Target, the ribonuclease VapC from Thermaceae: MEIPDLNVWFALLVPEHPFHSQALRYWEEAEDPALVRVTALGLLRLLTNPTAMDGKPLTVAEAWRVYRELRVASGVPLREEPPELEKVLEGFLSGVTPRLWTDAYLAAFALAGGYRLVSFDRDFLRFPGVPLKLLVP

Starting binder, a nanobody (VHH) of 117 residues: DVQLVESGGGVVQPGGSLRLSCVASGYTGPFKTAGWYRQAPGKEREKVAHIIIASNADYADSAKGRFTISRDESKNTVYLQMNSLRPEDTAAYYCRAFFGGSSPAYWGQGTLVTVSS

Computed backbone of the complex, before any changes:
């Protein structure tokens, strides 16, 4: 069971993204990729953001449809927060800076829930013990 | 066994239109990705378009603005609407789909599109 981070989902859903081909290849081969709530919210924000979308953002309604189609048409589940997440997250605190809170949360989600985190970002290696699949551009 | 069956090919004049269909049988789950590829005589097979969800499609440069890929979620079917057809669009057109897991991509047998005056 795998949880792709925000940038993997964004690269998949934006064909002009420089890493779209790598995200697409991952998606086609993946067995059970899932969303986490924080990643789903981040995706909706990026899809509606003019800067992130190179001046062509989706409307709120369009972004919601993209998200719902991913959940329903493609059958991507939304995983609930593992009960022991905060205990695991406490073990990561030495690696957290103000910009890394969401990354640390997602790393703790993966470790506590028994998921493999999927990312382009080597910075996730700073969270020890997290099962990690690094996608290479 | 999953089978992909293409239809809708034929002979058309330059500037004409065709609508290709690809129906998956032998599998009832949603596909992850579906797409259309084409192969002209003596050439390598090339991507024309692919789709992940109804609102997310990608096109080869040669197809942009003329072709539209779409999917019917209720029928596990993918379409290629081809407008403003040119002689260089003459090829065998193949459907390709992934259904997830460790399963390989599935390919249809192809449908022939000929654009000539």
């Amino acid at each position: 069971m795998e949880i792709p981070d925000l940038n993997v989902w964004f690269a998949l859903l934006v064909p002009e993204h420089p890493f779209h081909s790598q995200a697409l290849r991952y998606w086609e081969e993946a067995e059970d990729p899932a969303l986490v709530r924080v990643t789903a919210l981040g995706l909706l924000r990026l899809l509606t953001n003019p800067t992130a979308m190179d001046g062509k953002p989706l409307t709120v309604a369009e972004a919601w449809r993209v998200y719902r189609e991913l959940r329903v048409a493609s059958g991507v589940p939304l995983r609930e927060e593992p009960p022991e997440l905060e205990k695991v997250l406490e073990g990561f605190l030495s690696g957290v800076t103000p910009r890394l809170w969401t990354d640390a949360y997602l790393a703790a989600f993966a470790l506590a829930g028994g998921y493999r985190l999927v990312s382009f970002d080597r910075d996730f290696l700073r969270f020890p013990g997290v099962p990690l699949k690094l996608l290479v551009p | 066994d999953v089978q992909l069956v293409e239809s809708g090919g034929g002979v058309v004049q330059p500037g004409g239109s065709l609508r290709l269909s690809c129906v998956a049988s032998g599998y009832t789950g949603p596909f992850k990705t579906a797409g259309w590829y084409r192969q002209a005589p003596g050439k390598e097979r090339e991507k024309v378009a692919h789709i992940i969800i109804a609102s997310n499609a990608d096109y080869a440069d040669s197809a942009k603005g003329r072709f539209t890929i779409s999917r019917d979620e209720s029928k596990n079917t993918v379409y290629l609407q081809m407008n403003s057809l040119r002689p260089e669009d003459t090829a065998a057109y193949y459907c390709r789909a992934f259904f997830g897991g460790s399963s390989p991509a599935y390919w249809g047998q192809g449908t022939l599109v000929t654009v000539s005056s």

The site lay on target helices carrying Leu12, Leu13, Leu24, Trp27, Glu28, Val66, Glu69 and Ala73, and on nearby loops. The nanobody's CDR1 met the Trp27 region, CDR2 reached from Leu13 to Glu69, and CDR3 lay beside Glu28 and Glu31. Numbering is sequential along each chain, rather than by an antibody scheme.

All structures and outcomes described here were predicted computationally, not measured. Each mutant was made from, and compared with, the working design, the highest-ranked sequence up to that point.

## Mutant 1: K32A+S55R

Lys32 in CDR1 lay against target Trp27 and hydrogen-bonded to the backbone of Trp27 and Ala30; Ser55 in CDR2 hydrogen-bonded to target Glu69. The mutant ranked far lower, and its binding mode could not be reliably predicted. Alanine lacks lysine's reach and amino group, a plausible cause, although Arg55 may have contributed.

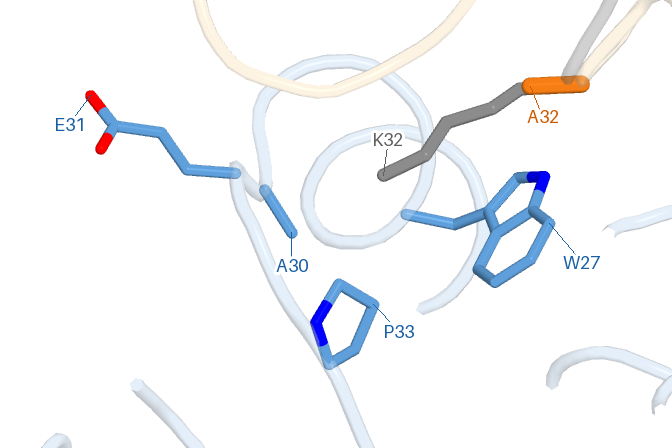
K32A overlaid on the earlier pose near target Trp27 and Ala30, with the old side chain gray, the new one orange and target residues blue. Each close-up shows one of several predicted models, with close polar atoms joined by dashes; the text counts only contacts that most of the models share.

## Mutant 2: G100M

Gly100 in CDR3 only grazed target Glu28 and Ala30. With methionine there, the mutant ranked higher and became the working design. Met100 settled against target Trp27, Pro33 and Val76, probably covering a nonpolar patch that glycine had left open. Binder Gly101 and Ser103 also gained hydrogen bonds to target Glu31, and Lys32 gained one to the target's Glu28 backbone.

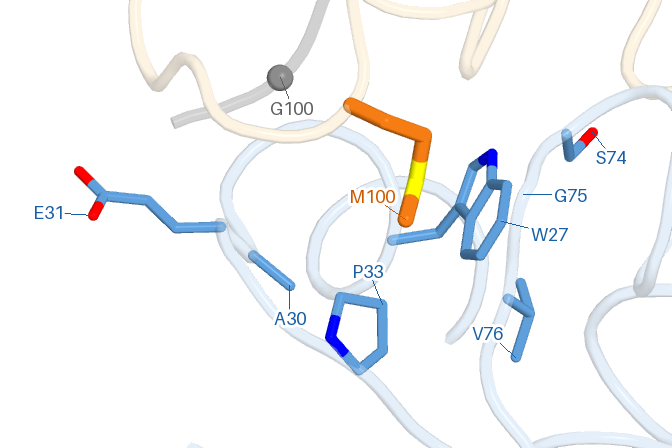
G100M with target Trp27, Pro33 and Val76.

## Mutant 3: K32L+N56W

Lys32 now bonded to the backbone of target Trp27, Glu28 and Ala30, and Asn56 in CDR2 to that of target Leu13. Replacing both gave a far lower rank, with no dependable model of the complex. Leucine cannot donate side-chain hydrogen bonds, and tryptophan may have been too bulky at position 56; the effects were not separated.

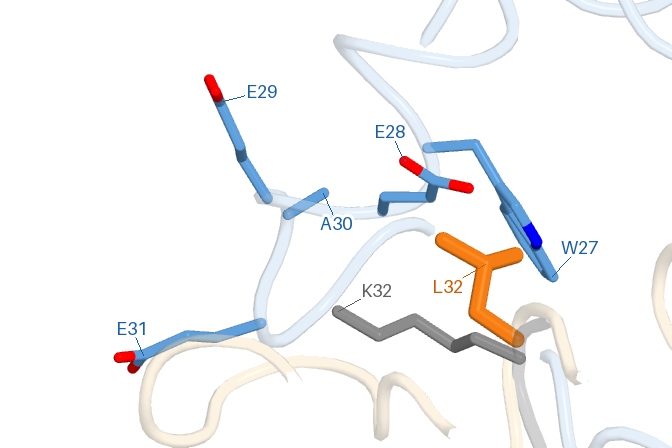
K32L overlaid on the earlier pose, with target Trp27, Glu28 and Ala30.

## Mutant 4: K32R+I53V

Lys32 held the same stretch of target backbone, while Ile53 in CDR2 rested on target Val66 and Glu69. This pair ranked lower. Arg32 stayed against Trp27 and bonded to the Ala30 backbone, but lost lysine's side-chain bonds to the backbone of Trp27 and Glu28. Val53 exchanged Val66 for Leu70, and binder Gly101 and Ser103 released target Glu31. Arginine's broad, flat tip may have fitted less well than lysine's compact one, though valine could share responsibility.

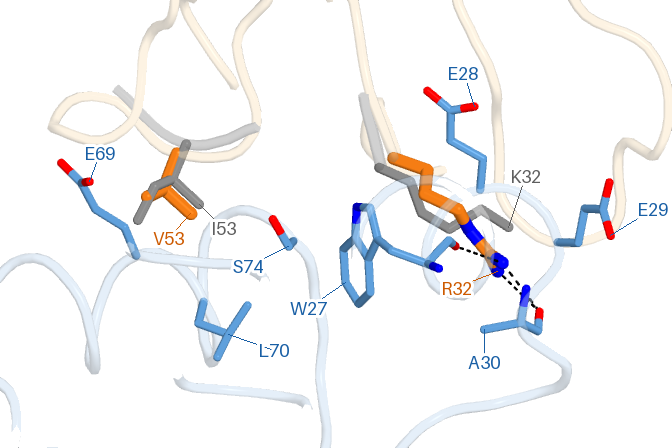
K32R+I53V with target Trp27, Glu28, Ala30, Glu69 and Leu70.

## Mutant 5: F98H+P104R

In CDR3, Phe98 leaned on target Glu28, and Pro104 had no lasting target contact. The mutant ranked higher, and both mutations were kept. His98 retained the Glu28 contact, while Arg104 stayed clear of the target. Binder Arg96 formed a salt bridge with Glu28, and Ser103 moved from target Glu31 to Glu29. A rearranged loop or extra positive charge near this acidic stretch may have helped, but neither mutation could be credited alone.

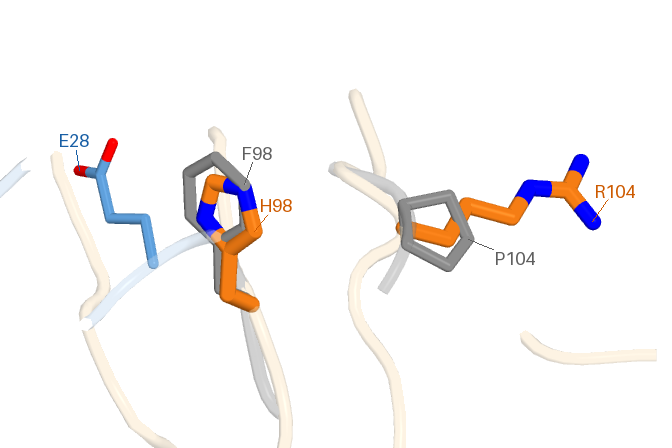
F98H+P104R with target Glu28.

## Mutant 6: K32W+S103K

Lys32 still bonded to the target backbone around Trp27, and Ser103 in CDR3 touched target Glu29. The result ranked far lower and could not be placed on the target with confidence. A rigid indole probably could not reproduce lysine's bonds, and any attraction between Lys103 and the nearby glutamates did not rescue the mutant.

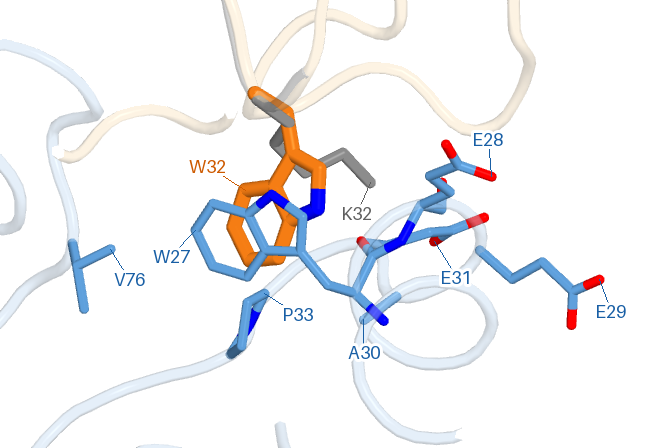
K32W overlaid on the earlier pose, with target Trp27, Glu28, Ala30 and Pro33.

## Mutant 7: R96I

Arg96 in CDR3 formed the salt bridge with target Glu28. Its replacement left the rank essentially unchanged, and arginine was retained. Ile96 made no persistent target contact, so the bridge apparently contributed little, as is common for ion pairs that compete with water.

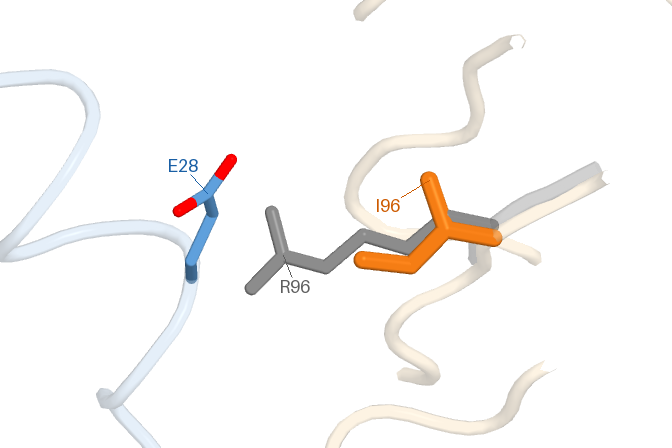
R96I with target Glu28.

## Mutant 8: A54S+S55T

In CDR2, Ala54 brushed target Glu69, while Ser55 hydrogen-bonded to it through backbone and side chain. The mutant ranked about level and was not adopted. Ser54 took over both kinds of bond as Thr55 withdrew to marginal contact with target Arg65, Val66 and Glu69. Moving the bonds along by one residue seemed an even trade.

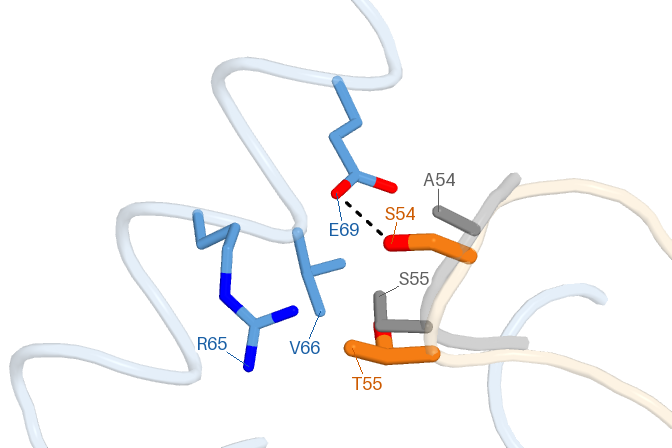
A54S+S55T with target Arg65, Val66 and Glu69.

## Mutant 9: S55T+H98F

Ser55 bonded to target Glu69, and His98 lay against target Glu28. No clear change in rank followed, so the working design stood. Thr55 again made only slight contact, the backbone of binder Ala54 bonded to Glu69 instead, and Phe98 met Glu28 as histidine had. Either ring appeared acceptable at position 98, weakening the case for histidine as the source of mutant 5's gain.

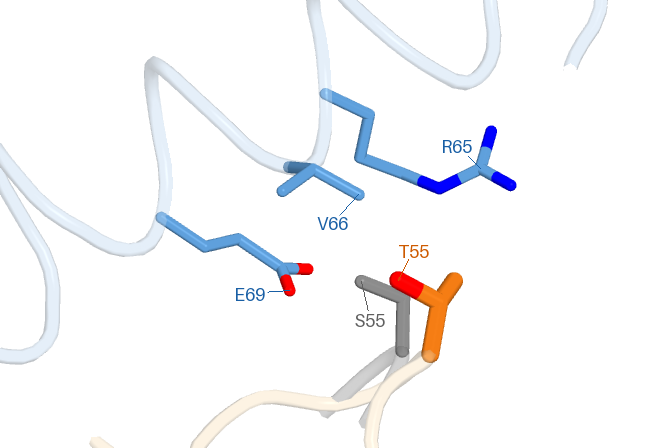
S55T with target Arg65, Val66 and Glu69.

## Mutant 10: N56S+M100W

Asn56 touched target Leu13 and bonded to its backbone; Met100 lay on target Pro33. The combination ranked lower. Ser56 kept the hydrogen bond but lost the packing, whereas Trp100 spread across target Trp27, Asp32, Pro33, Val76 and Pro77. Binder His50 also gained a bond to target His20. The broader contact did not explain the decline, which could have reflected a poorly fitting indole or the shorter side chain at position 56.

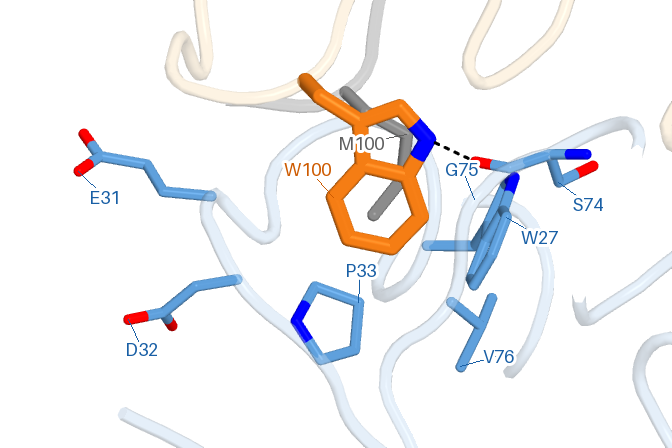
M100W with target Trp27, Asp32, Pro33 and Val76.

## Mutant 11: S55F+D58I

Ser55 bonded to target Glu69, and Asp58, also in CDR2, touched target Pro15. The mutant ranked much as the working design did and was set aside. Phe55 lay against target Arg65 and Val66, Ile58 stayed on Pro15, and binder Asn56 lost its packing against target Leu13. New nonpolar contact may have offset the lost hydrogen bonds.

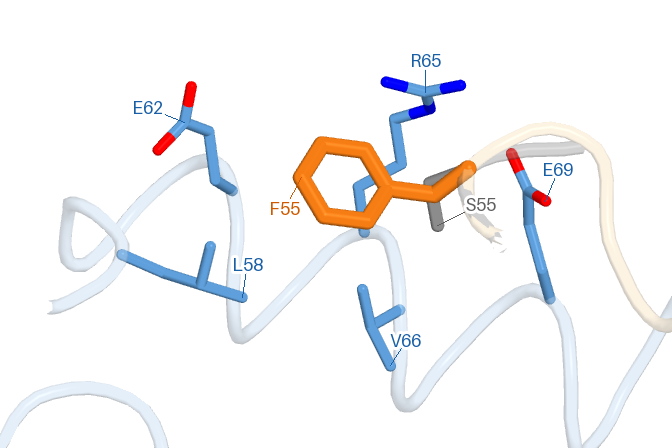
S55F with target Arg65, Val66 and Glu69.

## Mutant 12: T33R+G101S

Thr33 in CDR1 hydrogen-bonded to target Trp27, and the backbone of Gly101 in CDR3 paired with that of target Glu31. This mutant ranked far lower, and no trustworthy complex emerged. Arginine may have crowded Trp27, or serine may have disfavored a backbone shape accessible to glycine.

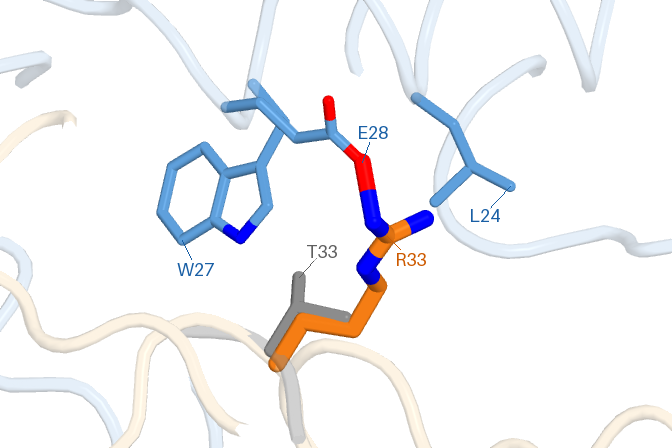
T33R with target Leu24, Trp27 and Glu28.

## Mutant 13: P30K+A57T

Pro30 in CDR1 rested on target Ser74, while Ala57 in CDR2 hardly reached target Pro15. Together the mutations ranked higher and were carried forward. Lys30 lay along target Ala73 and Ser74 and bonded to the Val72 backbone; Thr57 had no stable target contact. Binder Arg71 and Glu73 gained contact with target Ala73, and Met100 regained target Trp27, while Ser55 lost its backbone bond to target Glu69. Lysine suits the exposed carbonyls at a helix end, making it the likelier contributor, though it was not tested alone.

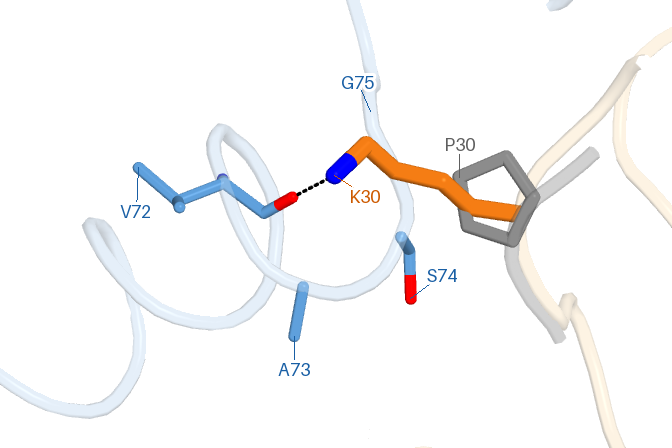
P30K with target Val72, Ala73 and Ser74.

## Mutant 14: K32Y+R96K

Lys32 kept its bonds to the backbone of target Trp27, Glu28 and Ala30, whereas Arg96 now only skimmed Glu28. The substitutions produced a far lower rank and left the binding mode uncertain. Because position 96 had tolerated isoleucine, the loss of Lys32 was the more probable cause.

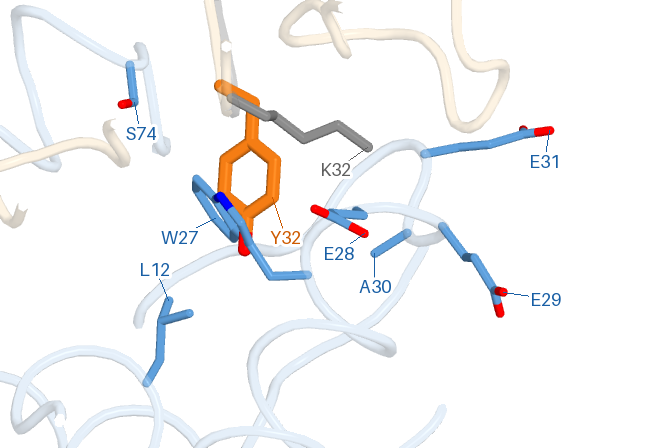
K32Y overlaid on the earlier pose, with target Trp27, Glu28 and Ala30.

## Mutant 15: I53T+A54P

Ile53 rested on target Val66 and Glu69, and Ala54 lightly touched Glu69. The mutant ranked higher and replaced the working design. Thr53 hydrogen-bonded to Glu69 and contacted target Leu70, while Pro54 fitted against target Glu69 and Ala73. Ser55 recovered its backbone bond to Glu69, although binder Arg71 and Glu73 left Ala73. Threonine added a hydroxyl to an isoleucine-like branched shape, and proline may have stiffened the loop; their individual shares were unknown.

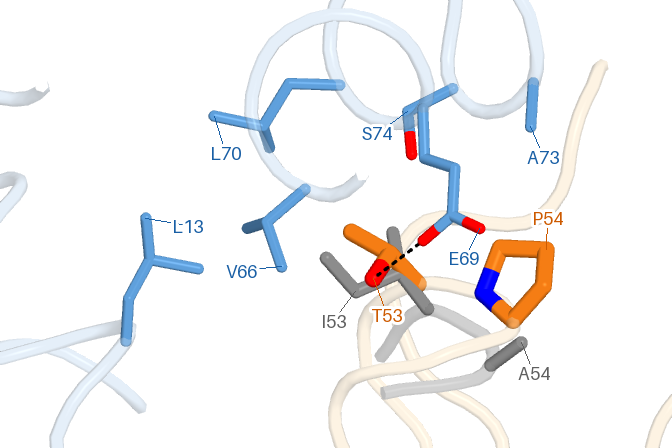
I53T+A54P with target Val66, Glu69, Leu70 and Ala73.

## Mutant 16: D58S

Asp58 lay against target Pro15. Serine made no appreciable difference to the rank and was not kept. Ser58 preserved the contact, as isoleucine had earlier, suggesting that this position needed no particular charge or size.

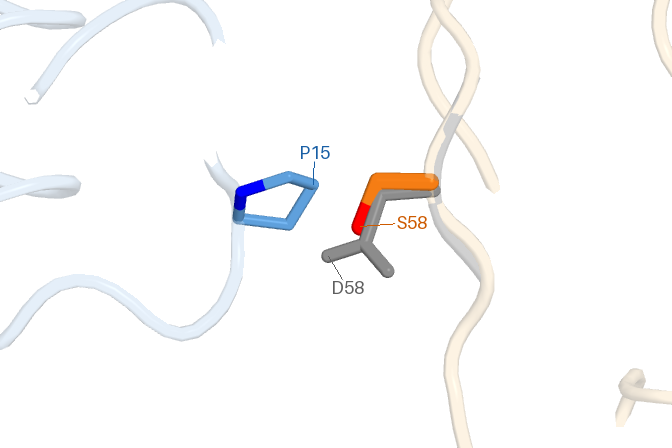
D58S with target Pro15.

## Mutant 17: M100I

Met100 contacted target Trp27, Pro33 and Ser74. The isoleucine mutant ranked lower. Ile100 kept Trp27 and Ser74 but lost Pro33, and binder Lys30 no longer lay against target Ala73. The shorter, branched side chain probably could not follow the patch as closely as flexible methionine.

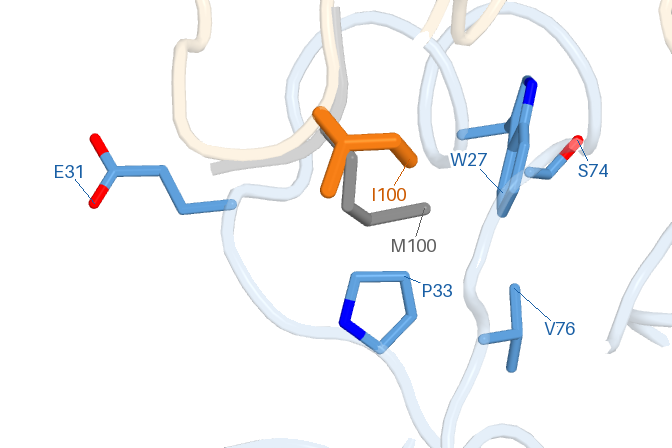
M100I with target Trp27, Pro33 and Ser74.

## Final design and site preferences

Mutant 15 was the best design overall, carrying P30K+I53T+A54P+A57T+F98H+G100M+P104R. It ranked far higher than the starting nanobody, and its interface was predicted with confidence.

Final sequence: DVQLVESGGGVVQPGGSLRLSCVASGYTGKFKTAGWYRQAPGKEREKVAHIITPSNTDYADSAKGRFTISRDESKNTVYLQMNSLRPEDTAAYYCRAHFMGSSRAYWGQGTLVTVSS

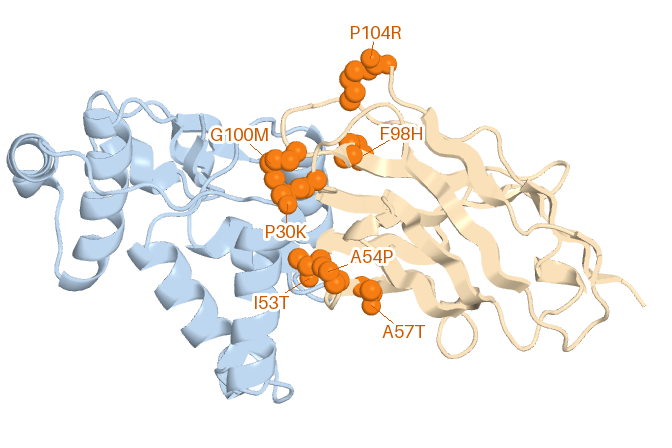
The whole final complex, with the target pale blue, the binder pale orange and side chains that differ from the start as orange spheres.

The predictions favored an interface centered on target Trp27, surrounded by binder Lys32, Thr33, Ile52 and Met100. Position 32 appeared to need lysine's slender chain and amino group to reach the target backbone at Trp27, Glu28 and Ala30. Every mutant replacing it ranked lower, the arginine mutant least severely, although each carried a second mutation. Position 100 favored a long, flexible, nonpolar side chain reaching target Pro33, with methionine outranking glycine and isoleucine in single mutants.

Along the opposite helix, the predictions favored Lys30 at the target's Val72 backbone and the Thr53 and Pro54 pair beside target Glu69, each introduced in a double mutant. Asn56 maintained a bond to the target's Leu13 backbone. Binder positions 55, 58, 96 and 98 accepted some substitutions without clear gain or loss.

The changes to avoid, by these predictions, were replacing Lys32, shortening Met100, and the combinations T33R+G101S and N56S+M100W. Neither a larger contact area nor a salt bridge was enough by itself to indicate stronger predicted binding.